# Fitting a nanobody to a DUF4242 domain-containing protein

How does a binder cover a surface where charged and oily groups sit side by side? That was the problem posed by this bacterial DUF4242 domain-containing protein. Its site mixed glutamate, lysine and amide side chains on a helix with nonpolar patches on the helix and nearby strands. Burying the nonpolar patches is favorable, but any polar group buried with them needs a partner to replace water.

The target sequence was: MNTYMIRRRSAWKTPQELEEAANRSKRVGNEEMPDQVRWIRSYVVEEEDGQLGTVCIYQATDPEAIREHAKRAGLQADEIIPVAETVVVREDPA

The starting nanobody was: EVQLVESGGGLVQAGGSLRLSCVASGIIVSRHWMAWYRQPPGNERDWVATIFRDKIKYADSVKGRFTVSRDNAKNTLYLQMNSLEPEDTATYYCWDSRNLIWGQGTLVTVSS

A model of the two together, with the target as the first chain:
């Protein structure tokens, strides 16, 4: 599987909406598509319009698997960008 | 490893009060993103309240009756439940945004 960055811009008005989407995303990835996608991490970002967006890191067989995961989970996938390399200087904060 | 442990559930009469605790380990409970959910018997899990940074939001069904707070020194999230109704009967779970995990839950039964 290859690594992808998925940018989802201004997709949620409230944290509660994103909570629901995140729980469905985890369920779809782990229970329906475990051999096609593997959610690694996300950064939740505050957009300029006051909404929430994400920068997500996934492993997937191809970009179409990411689009299918997004369709099943009710997610947008504005940008799916192949990750060429990962540089790790420190672990994410606890 | 990350763990969330709920406690404080029990049997209480309508109009009564309970305080639930969620003790966290492996993460730092702060003013950041956590939530309370509940699952009534035979139903889907319902959102109760979210604490996100310095803001707290409640479901309409509990607004004015339930209060979320935390004790950062004890790494604990609380749910104070007042004026309990039979419709509040459920297993209550805390939720962690960092790992998208739930605790094992604590059962609250409200009798008439």
């Amino acid at each position: 599987m290859n690594t992808y960055m998925i940018r989802r811009r201004s997709a949620w008005k409230t944290p509660q909406e994103l909570e629901e989407a995140a729980n469905r995303s985890k369920r779809v990835g782990n229970e329906e598509m475990p051999d096609q996608v593997r959610w690694i991490r996300s950064y939740v970002v505050e957009e300029e319009d006051g909404q929430l967006g994400t920068v997500c890191i996934y492993q997937a067989t191809d970009p179409e698997a990411i689009r299918e995961h997004a369709k099943r989970a009710g997610l947008q996938a504005d940008e799916i960008i192949p990750v060429a390399e990962t540089v790790v200087v420190r672990e994410d904060p606890a | 490893e990350v763990q969330l442990v709920e406690s404080g559930g029990g049997l209480v009469q309508a109009g009564g009060s309970l305080r639930l605790s969620c003790v966290a380990s492996g993460i730092i409970v702060s003013r950041h993103w956590m939530a309370w959910y509940r699952q009534p018997p035979g139903n889907e899990r319902d959102w109760v309240a979210t604490i996100f940074r310095d803001k707290i939001k409640y479901a309409d069904s509990v607004k004015g009756r339930f209060t979320v707070s935390r004790d950062n020194a004890k790494n604990t999230l609380y749910l104070q439940m007042n004026s309990l109704e039979p419709e509040d009967t459920a297993t209550y779970y805390c939720w962690d945004s960092r790992n998208l995990i739930w605790g094992q839950g604590t059962l609250v039964t409200v009798s008439s």

All structures and binding effects here were computed, and would need confirming by experiment. Residues are numbered sequentially along each chain, without an antibody scheme, and belong to the binder unless I assign them to the target.

In the starting model, W33 in CDR1, Y37 in the framework and T50 in CDR2 hydrogen-bonded to the target's helical E19. From CDR2, F52 rested on target P15 and R53 paired with target E46. CDR3 lay farther along the helix and reached the target's terminal loop. Each mutant was compared with the parent sequence, meaning the best design up to that point.

## T to I at position 50, F to G at 52, N to V at 99

In terms of binding the target, these substitutions presumably made the binder far inferior to the parent sequence. Isoleucine lacked the hydroxyl that T50 offered target E19, and glycine removed the ring covering target P15. N99 had bonded to target K26 through its backbone. The mutant could not be placed reliably, so we can only infer that the CDR2 losses mattered.

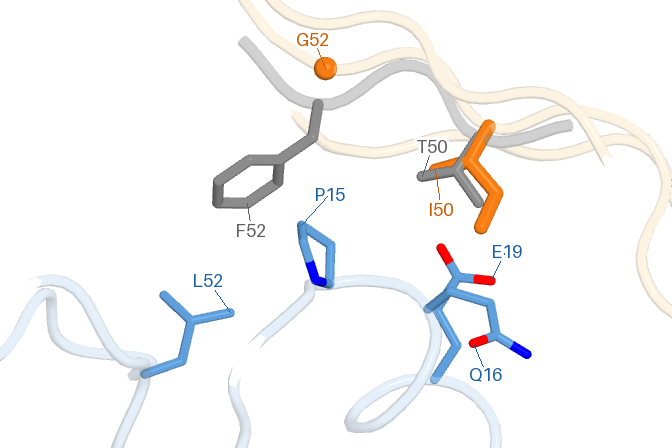
T to I at 50 and F to G at 52 on the parent's pose near target P15, Q16, E19 and L52, with old side chains gray, new ones orange and target residues blue. In every panel, a dashed line is a polar contact in that particular model; the discussion ignores those that don't recur across predictions.

## W to F at position 33, A to R at 35, I to Q at 101

For this mutant, the predicted strength of binding shrank sharply, and no dependable complex emerged. W33 had lain against target P15, L18, E19 and V44 while hydrogen-bonding to E19, a bond phenylalanine's ring cannot supply. A35 and I101 had only grazed target E19 and K26, respectively, though arginine may have been too large for the alanine's space.

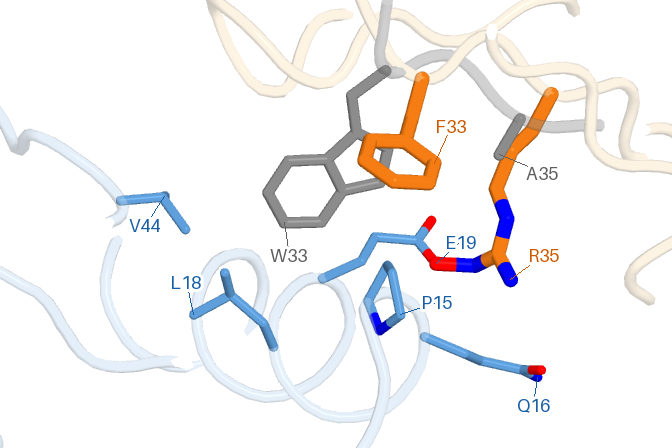
W to F at 33 and A to R at 35, beside target P15, Q16, L18, E19 and V44.

## W to H at position 33, F to M at 52, W to Y at 95

With these substitutions, the binder was expected to bind much less tightly. W95 in CDR3 had covered target E19 and N23 and hydrogen-bonded to the latter, while W33 and F52 shared target P15. Histidine and tyrosine can still donate hydrogen bonds, but their smaller rings perhaps lacked the reach and surface. Their actual contacts remained uncertain.

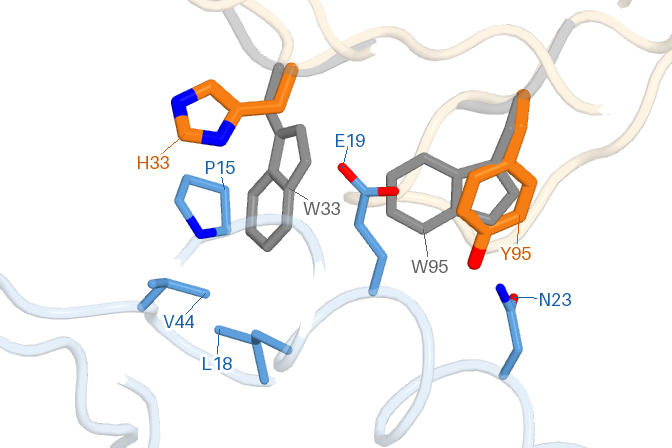
W to H at 33 and W to Y at 95, overlaid near target P15, L18, E19, N23 and V44.

## R to L at position 53, L to A at 100

This mutant lost much of its predicted affinity and had no trustworthy placement. L100 in CDR3 had nestled against target A22, K26 and W39, a patch that alanine's methyl group probably could not fill. The salt bridge from R53 to target E46 was removed too, so the two effects could not be separated.

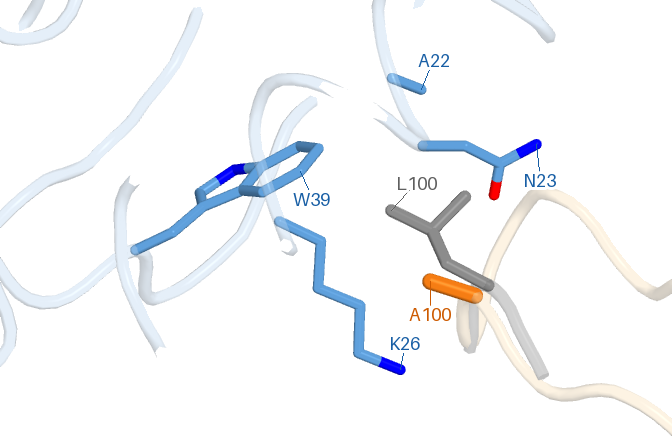
L to A at 100, overlaid near target A22, N23, K26 and W39.

## A to L at position 35, T to N at 50, R to Q at 98

The computed outcome was a large loss of binding to the target. A35 and T50 both bordered target E19, where leucine added bulk and asparagine offered a different hydrogen-bond geometry. R98 had bonded to the backbone of target P93 and leaned on target A94. Glutamine may have fallen short of that loop, although the model was too uncertain to show it.

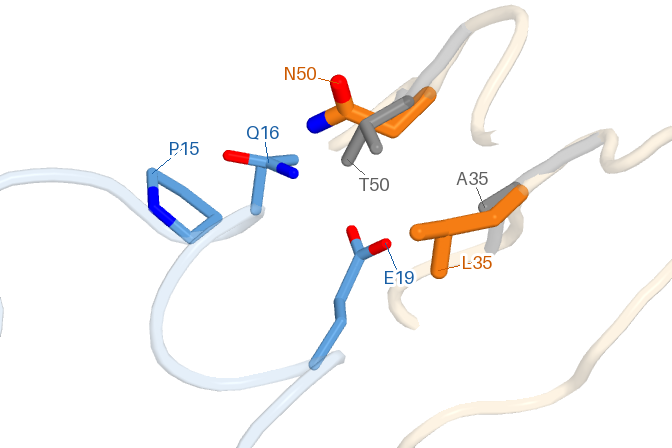
T to N at 50 and A to L at 35, overlaid near target P15, Q16 and E19.

## T to V at position 50, F to S at 52, K to L at 57

For binding the target, this set presumably left the binder far inferior to the parent sequence. Valine kept threonine's shape but could not hydrogen-bond to target E19, and serine offered target P15 little surface. K57 had merely brushed target T14. With no settled pose, I would suspect the first two changes without being able to choose between them.

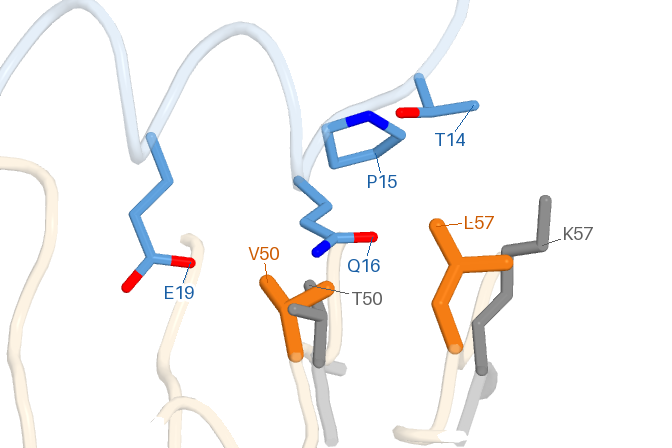
T to V at 50 and K to L at 57, beside target T14, P15, Q16 and E19.

## F to R at position 52, R to D at 98, N to Y at 99

Here the modelled strength of binding fell steeply. Arginine put a charge where F52 had met the target's nonpolar P15. Aspartate could not replace R98 as a donor to the backbone of target P93, and might have been repelled by target D92. Neither these residues nor the new tyrosine could be located with confidence.

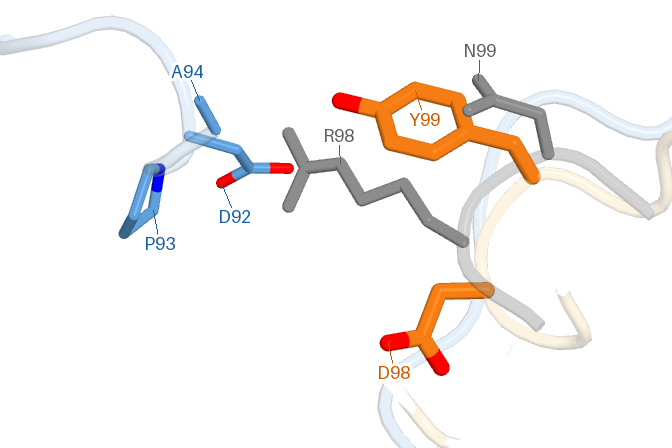
R to D at 98 and N to Y at 99, overlaid near target D92, P93 and A94.

## A to L at position 35, R to K at 53

With this pair, the binder was expected to bind far less tightly, and its position on the target was unresolved. Lysine preserved the charge that R53 had presented to target E46. Suspicion therefore fell more on leucine, which may have crowded the residues around target E19, though it was never tested alone.

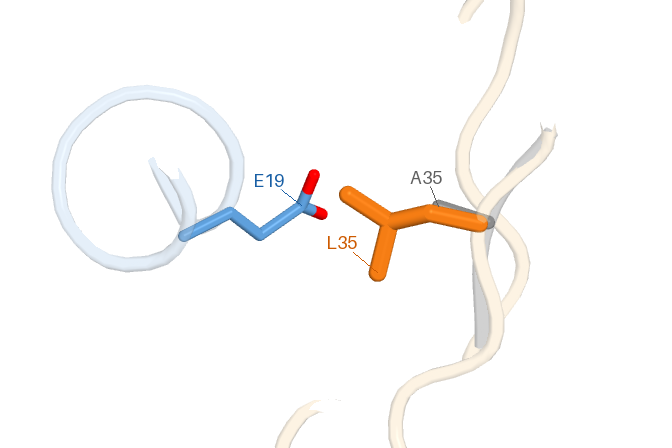
A to L at 35, overlaid near target E19.

## R to D at position 53, N to D at 99, L to W at 100

This mutant lost a great deal of computed affinity. Aspartate at 53 put a negative charge where arginine had faced the target's acidic E46, and tryptophan may have overfilled leucine's place by target A22, K26 and W39. No reliable structure showed whether D99 kept the backbone bond to target K26.

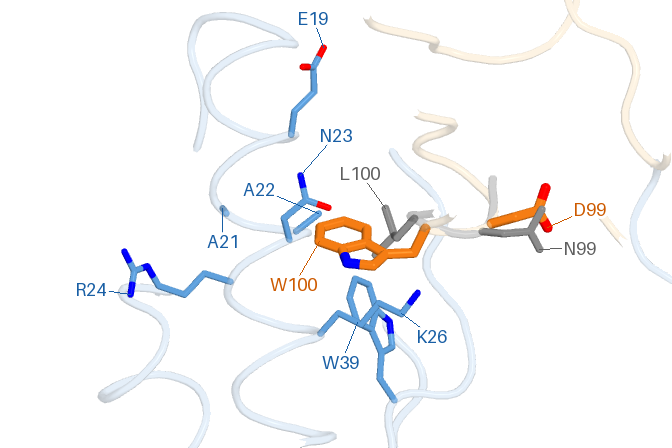
L to W at 100 and N to D at 99, overlaid near target residues including A22, N23, K26 and W39.

## W to R at position 33, F to K at 52, R to G at 53

The predicted outcome was a loss of binding, with no well-defined complex. Arginine near target E19 might sound attractive, but W33 and F52 had also covered nonpolar surface around target P15, for which flexible, charged chains were probably poor partners. Glycine meanwhile removed the side chain that reached target E46.

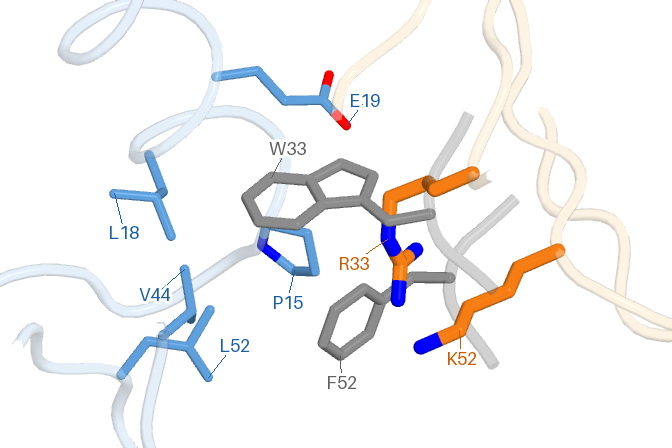
W to R at 33 and F to K at 52, beside target P15, L18, E19, V44 and L52.

## A to K at position 35, F to L at 52

As a binder of this target, the mutant was predicted to be far inferior to the parent sequence. Lysine could in principle have paired with target E19, but perhaps found no room where alanine had sat. Leucine stayed nonpolar yet lacked the flat face that F52 had turned toward target P15. The new contacts could not be established.

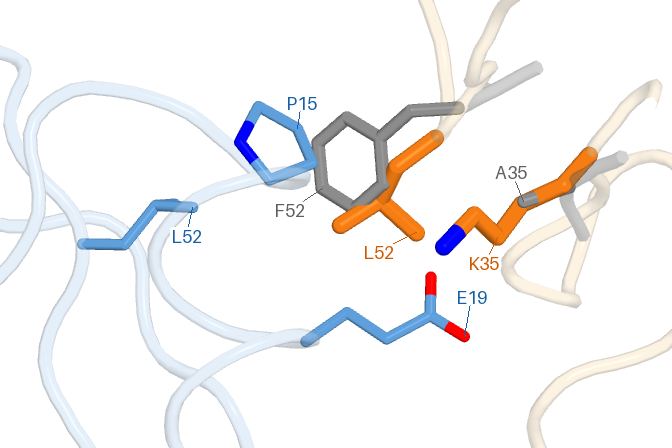
A to K at 35 and F to L at 52, beside target P15, E19 and L52.

## A to V at position 35, R to I at 98, L to R at 100

For this mutant, the computed strength of binding dropped greatly, and the pose was in doubt. Isoleucine's side chain could not bond to target P93 as R98 had, while arginine brought charge to leucine's patch beside target K26. Either mismatch could have contributed, as could valine's added bulk near target E19.

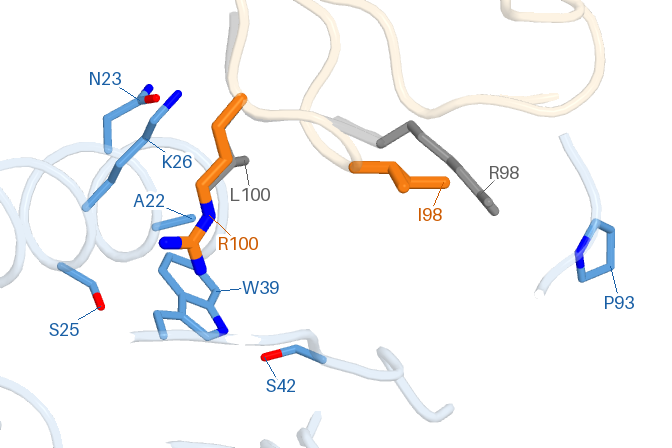
L to R at 100 and R to I at 98, overlaid near target residues including A22, K26, W39 and P93.

## W to V at position 33, R to Q at 98, L to F at 100

With these changes, much looser binding was expected. Valine gave up both tryptophan's broad surface and its hydrogen bond to target E19, which seemed the likeliest cost. Lacking a credible complex, we could not tell whether Q98 reached target P93 or F100 fitted against target W39.

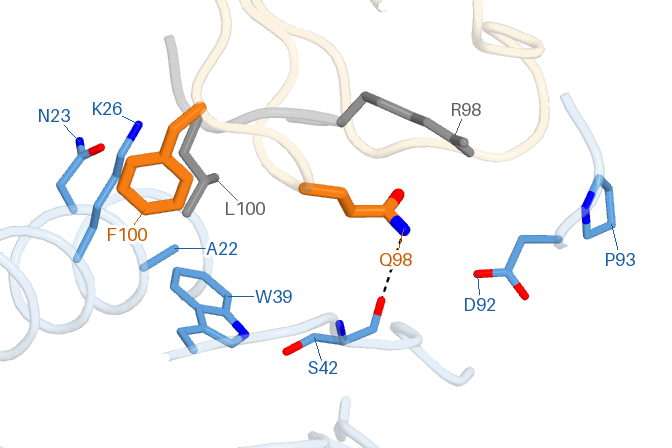
L to F at 100 and R to Q at 98, beside target residues including A22, K26, W39 and P93.

## A to V at position 35, R to L at 53, L to E at 100

This mutant was predicted to lose affinity heavily, and its arrangement stayed unclear. Glutamate might have paired with target K26, but burying it where L100 had met target A22 and W39 would probably have been costly. The accompanying changes beside target E19 and E46 prevented any single attribution.

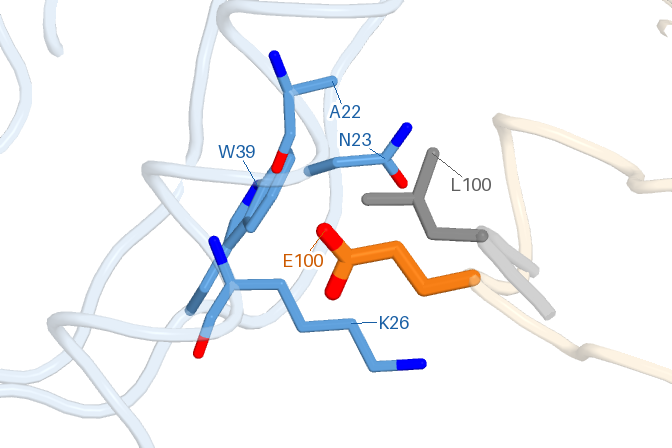
L to E at 100, overlaid near target A22, N23, K26 and W39.

## W to Y at position 33, R to A at 53, L to F at 100

The modelled outcome was a large loss of binding, without a dependable pose. Tyrosine kept a ring and a donor, but perhaps not in the geometry that W33 presented to target E19. Alanine dropped the pairing with target E46, and phenylalanine changed the shape offered to target W39.

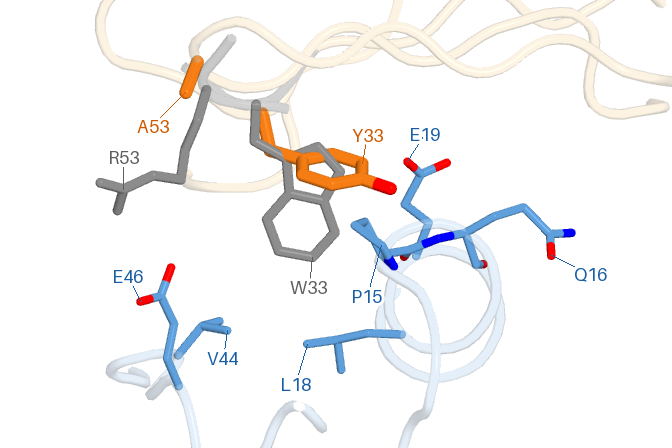
W to Y at 33 and R to A at 53, overlaid near target residues including P15, E19, V44 and E46.

## R to F at position 53, K to H at 57, N to D at 99

In terms of binding the target, these substitutions presumably made the binder superior to the parent sequence. F53 only grazed target E46, so the salt bridge was dispensable in this setting. Position 57 shifted its light touch from target T14 to P15, and D99 kept the backbone bond to target K26. The unchanged F52 gained packing against target L52, which may explain the benefit, though no single substitution could be credited. All three were carried forward into the new parent sequence.

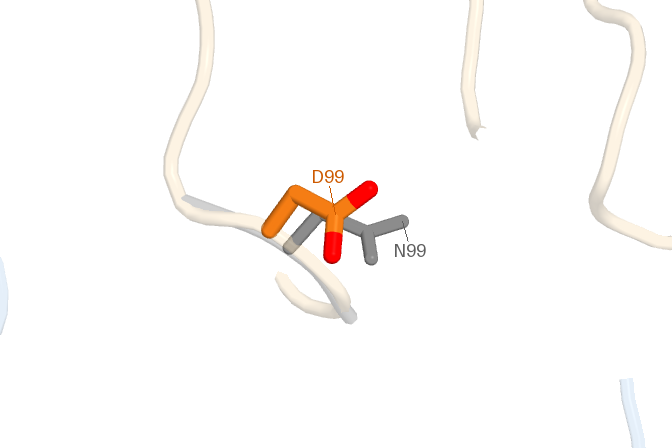
N to D at 99, with no target residue close enough to be drawn.

## T to W at position 50, W to F at 95, L to S at 100

For this mutant, the predicted strength of binding shrank far below that of the new parent sequence. Tryptophan replaced a small hydroxyl-bearing partner of target E19, phenylalanine lacked W95's donor to target N23, and serine offered little to target A22 and W39. Any of these might explain why no convincing complex was found, and none was kept.

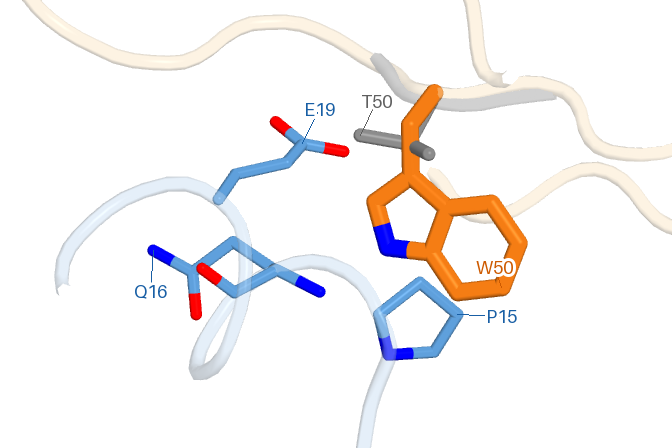
T to W at 50, overlaid near target P15, Q16 and E19.

## S to G at position 97, D to N at 99

With this pair, the binder was expected to bind more tightly. Position 97 made no consistent target contact before or after, and the restored N99 only brushed target K26, where D99 had made a backbone bond. The contacts therefore did not explain the gain, though glycine may have eased the conformation of CDR3. Both substitutions entered the parent sequence.

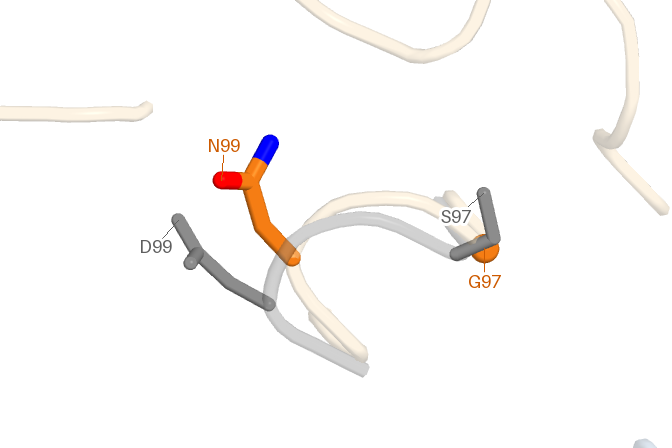
D to N at 99 and S to G at 97, with no target residue near enough to be drawn.

## I to T at position 28, T to S at 50, D to G at 54

This mutant gained predicted affinity. S50 kept the hydrogen bond to target E19 while giving up threonine's packing against it. In CDR1, T28 lost isoleucine's faint contact with target A94, and position 54 had no steady partner in either form. No new contact at these positions accounted for the improvement. All three substitutions were kept.

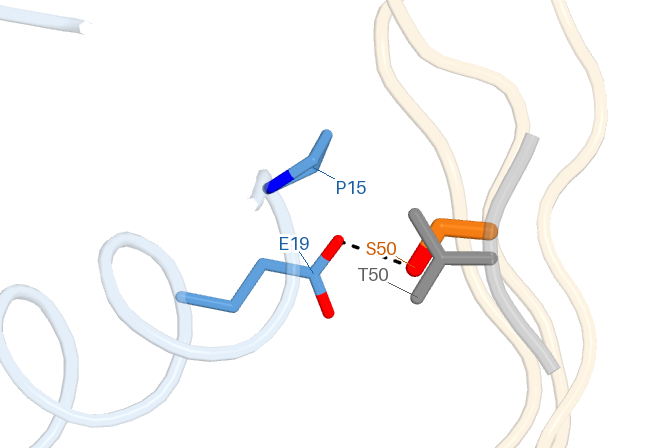
T to S at 50, beside target P15 and E19.

## What this target wants from a binder

That last mutant was the best design overall, with a confidently modelled interface and predicted binding far better than at the start. It carried T28, S50, F53, G54, H57 and G97, with position 99 back at asparagine.

Its sequence was: EVQLVESGGGLVQAGGSLRLSCVASGITVSRHWMAWYRQPPGNERDWVASIFFGKIHYADSVKGRFTVSRDNAKNTLYLQMNSLEPEDTATYYCWDGRNLIWGQGTLVTVSS

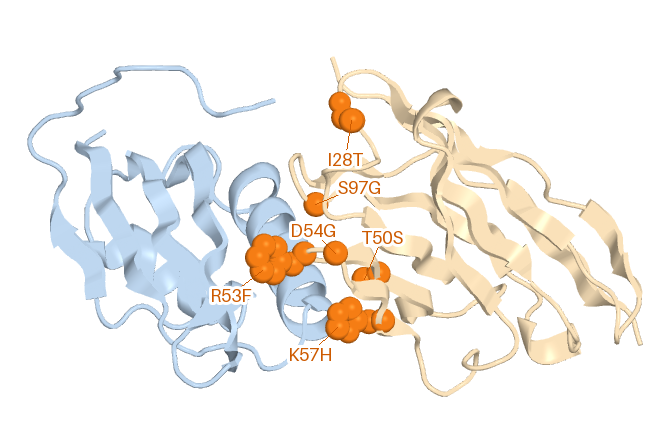
The whole final complex, with the target pale blue, the binder pale orange and side chains that differ from the start as orange spheres.

The predictions favored surrounding target E19 with neutral hydrogen-bond donors: W33, Y37 and a small hydroxyl-bearing residue at 50, with alanine left at 35. Aromatic rings covered the surface around them. W47 met target Q16, W95 and W102 met target N23, and F52 spanned target P15, V44 and L52. In the final model, H57 also rested on target P15, and F53 on target E46 without needing a positive charge. In CDR3, the favored designs kept L100 against target A22, K26 and W39, and R98 reaching the backbone of target P93.

The predictions disfavored mutants that enlarged position 35, removed the hydroxyl at 50, or replaced W33, F52, W95, R98 or L100, even with similar residues. Because substitutions always came in groups, each warning remains an inference. The predicted gains came from preserving that central chemistry while varying the loop residues around it.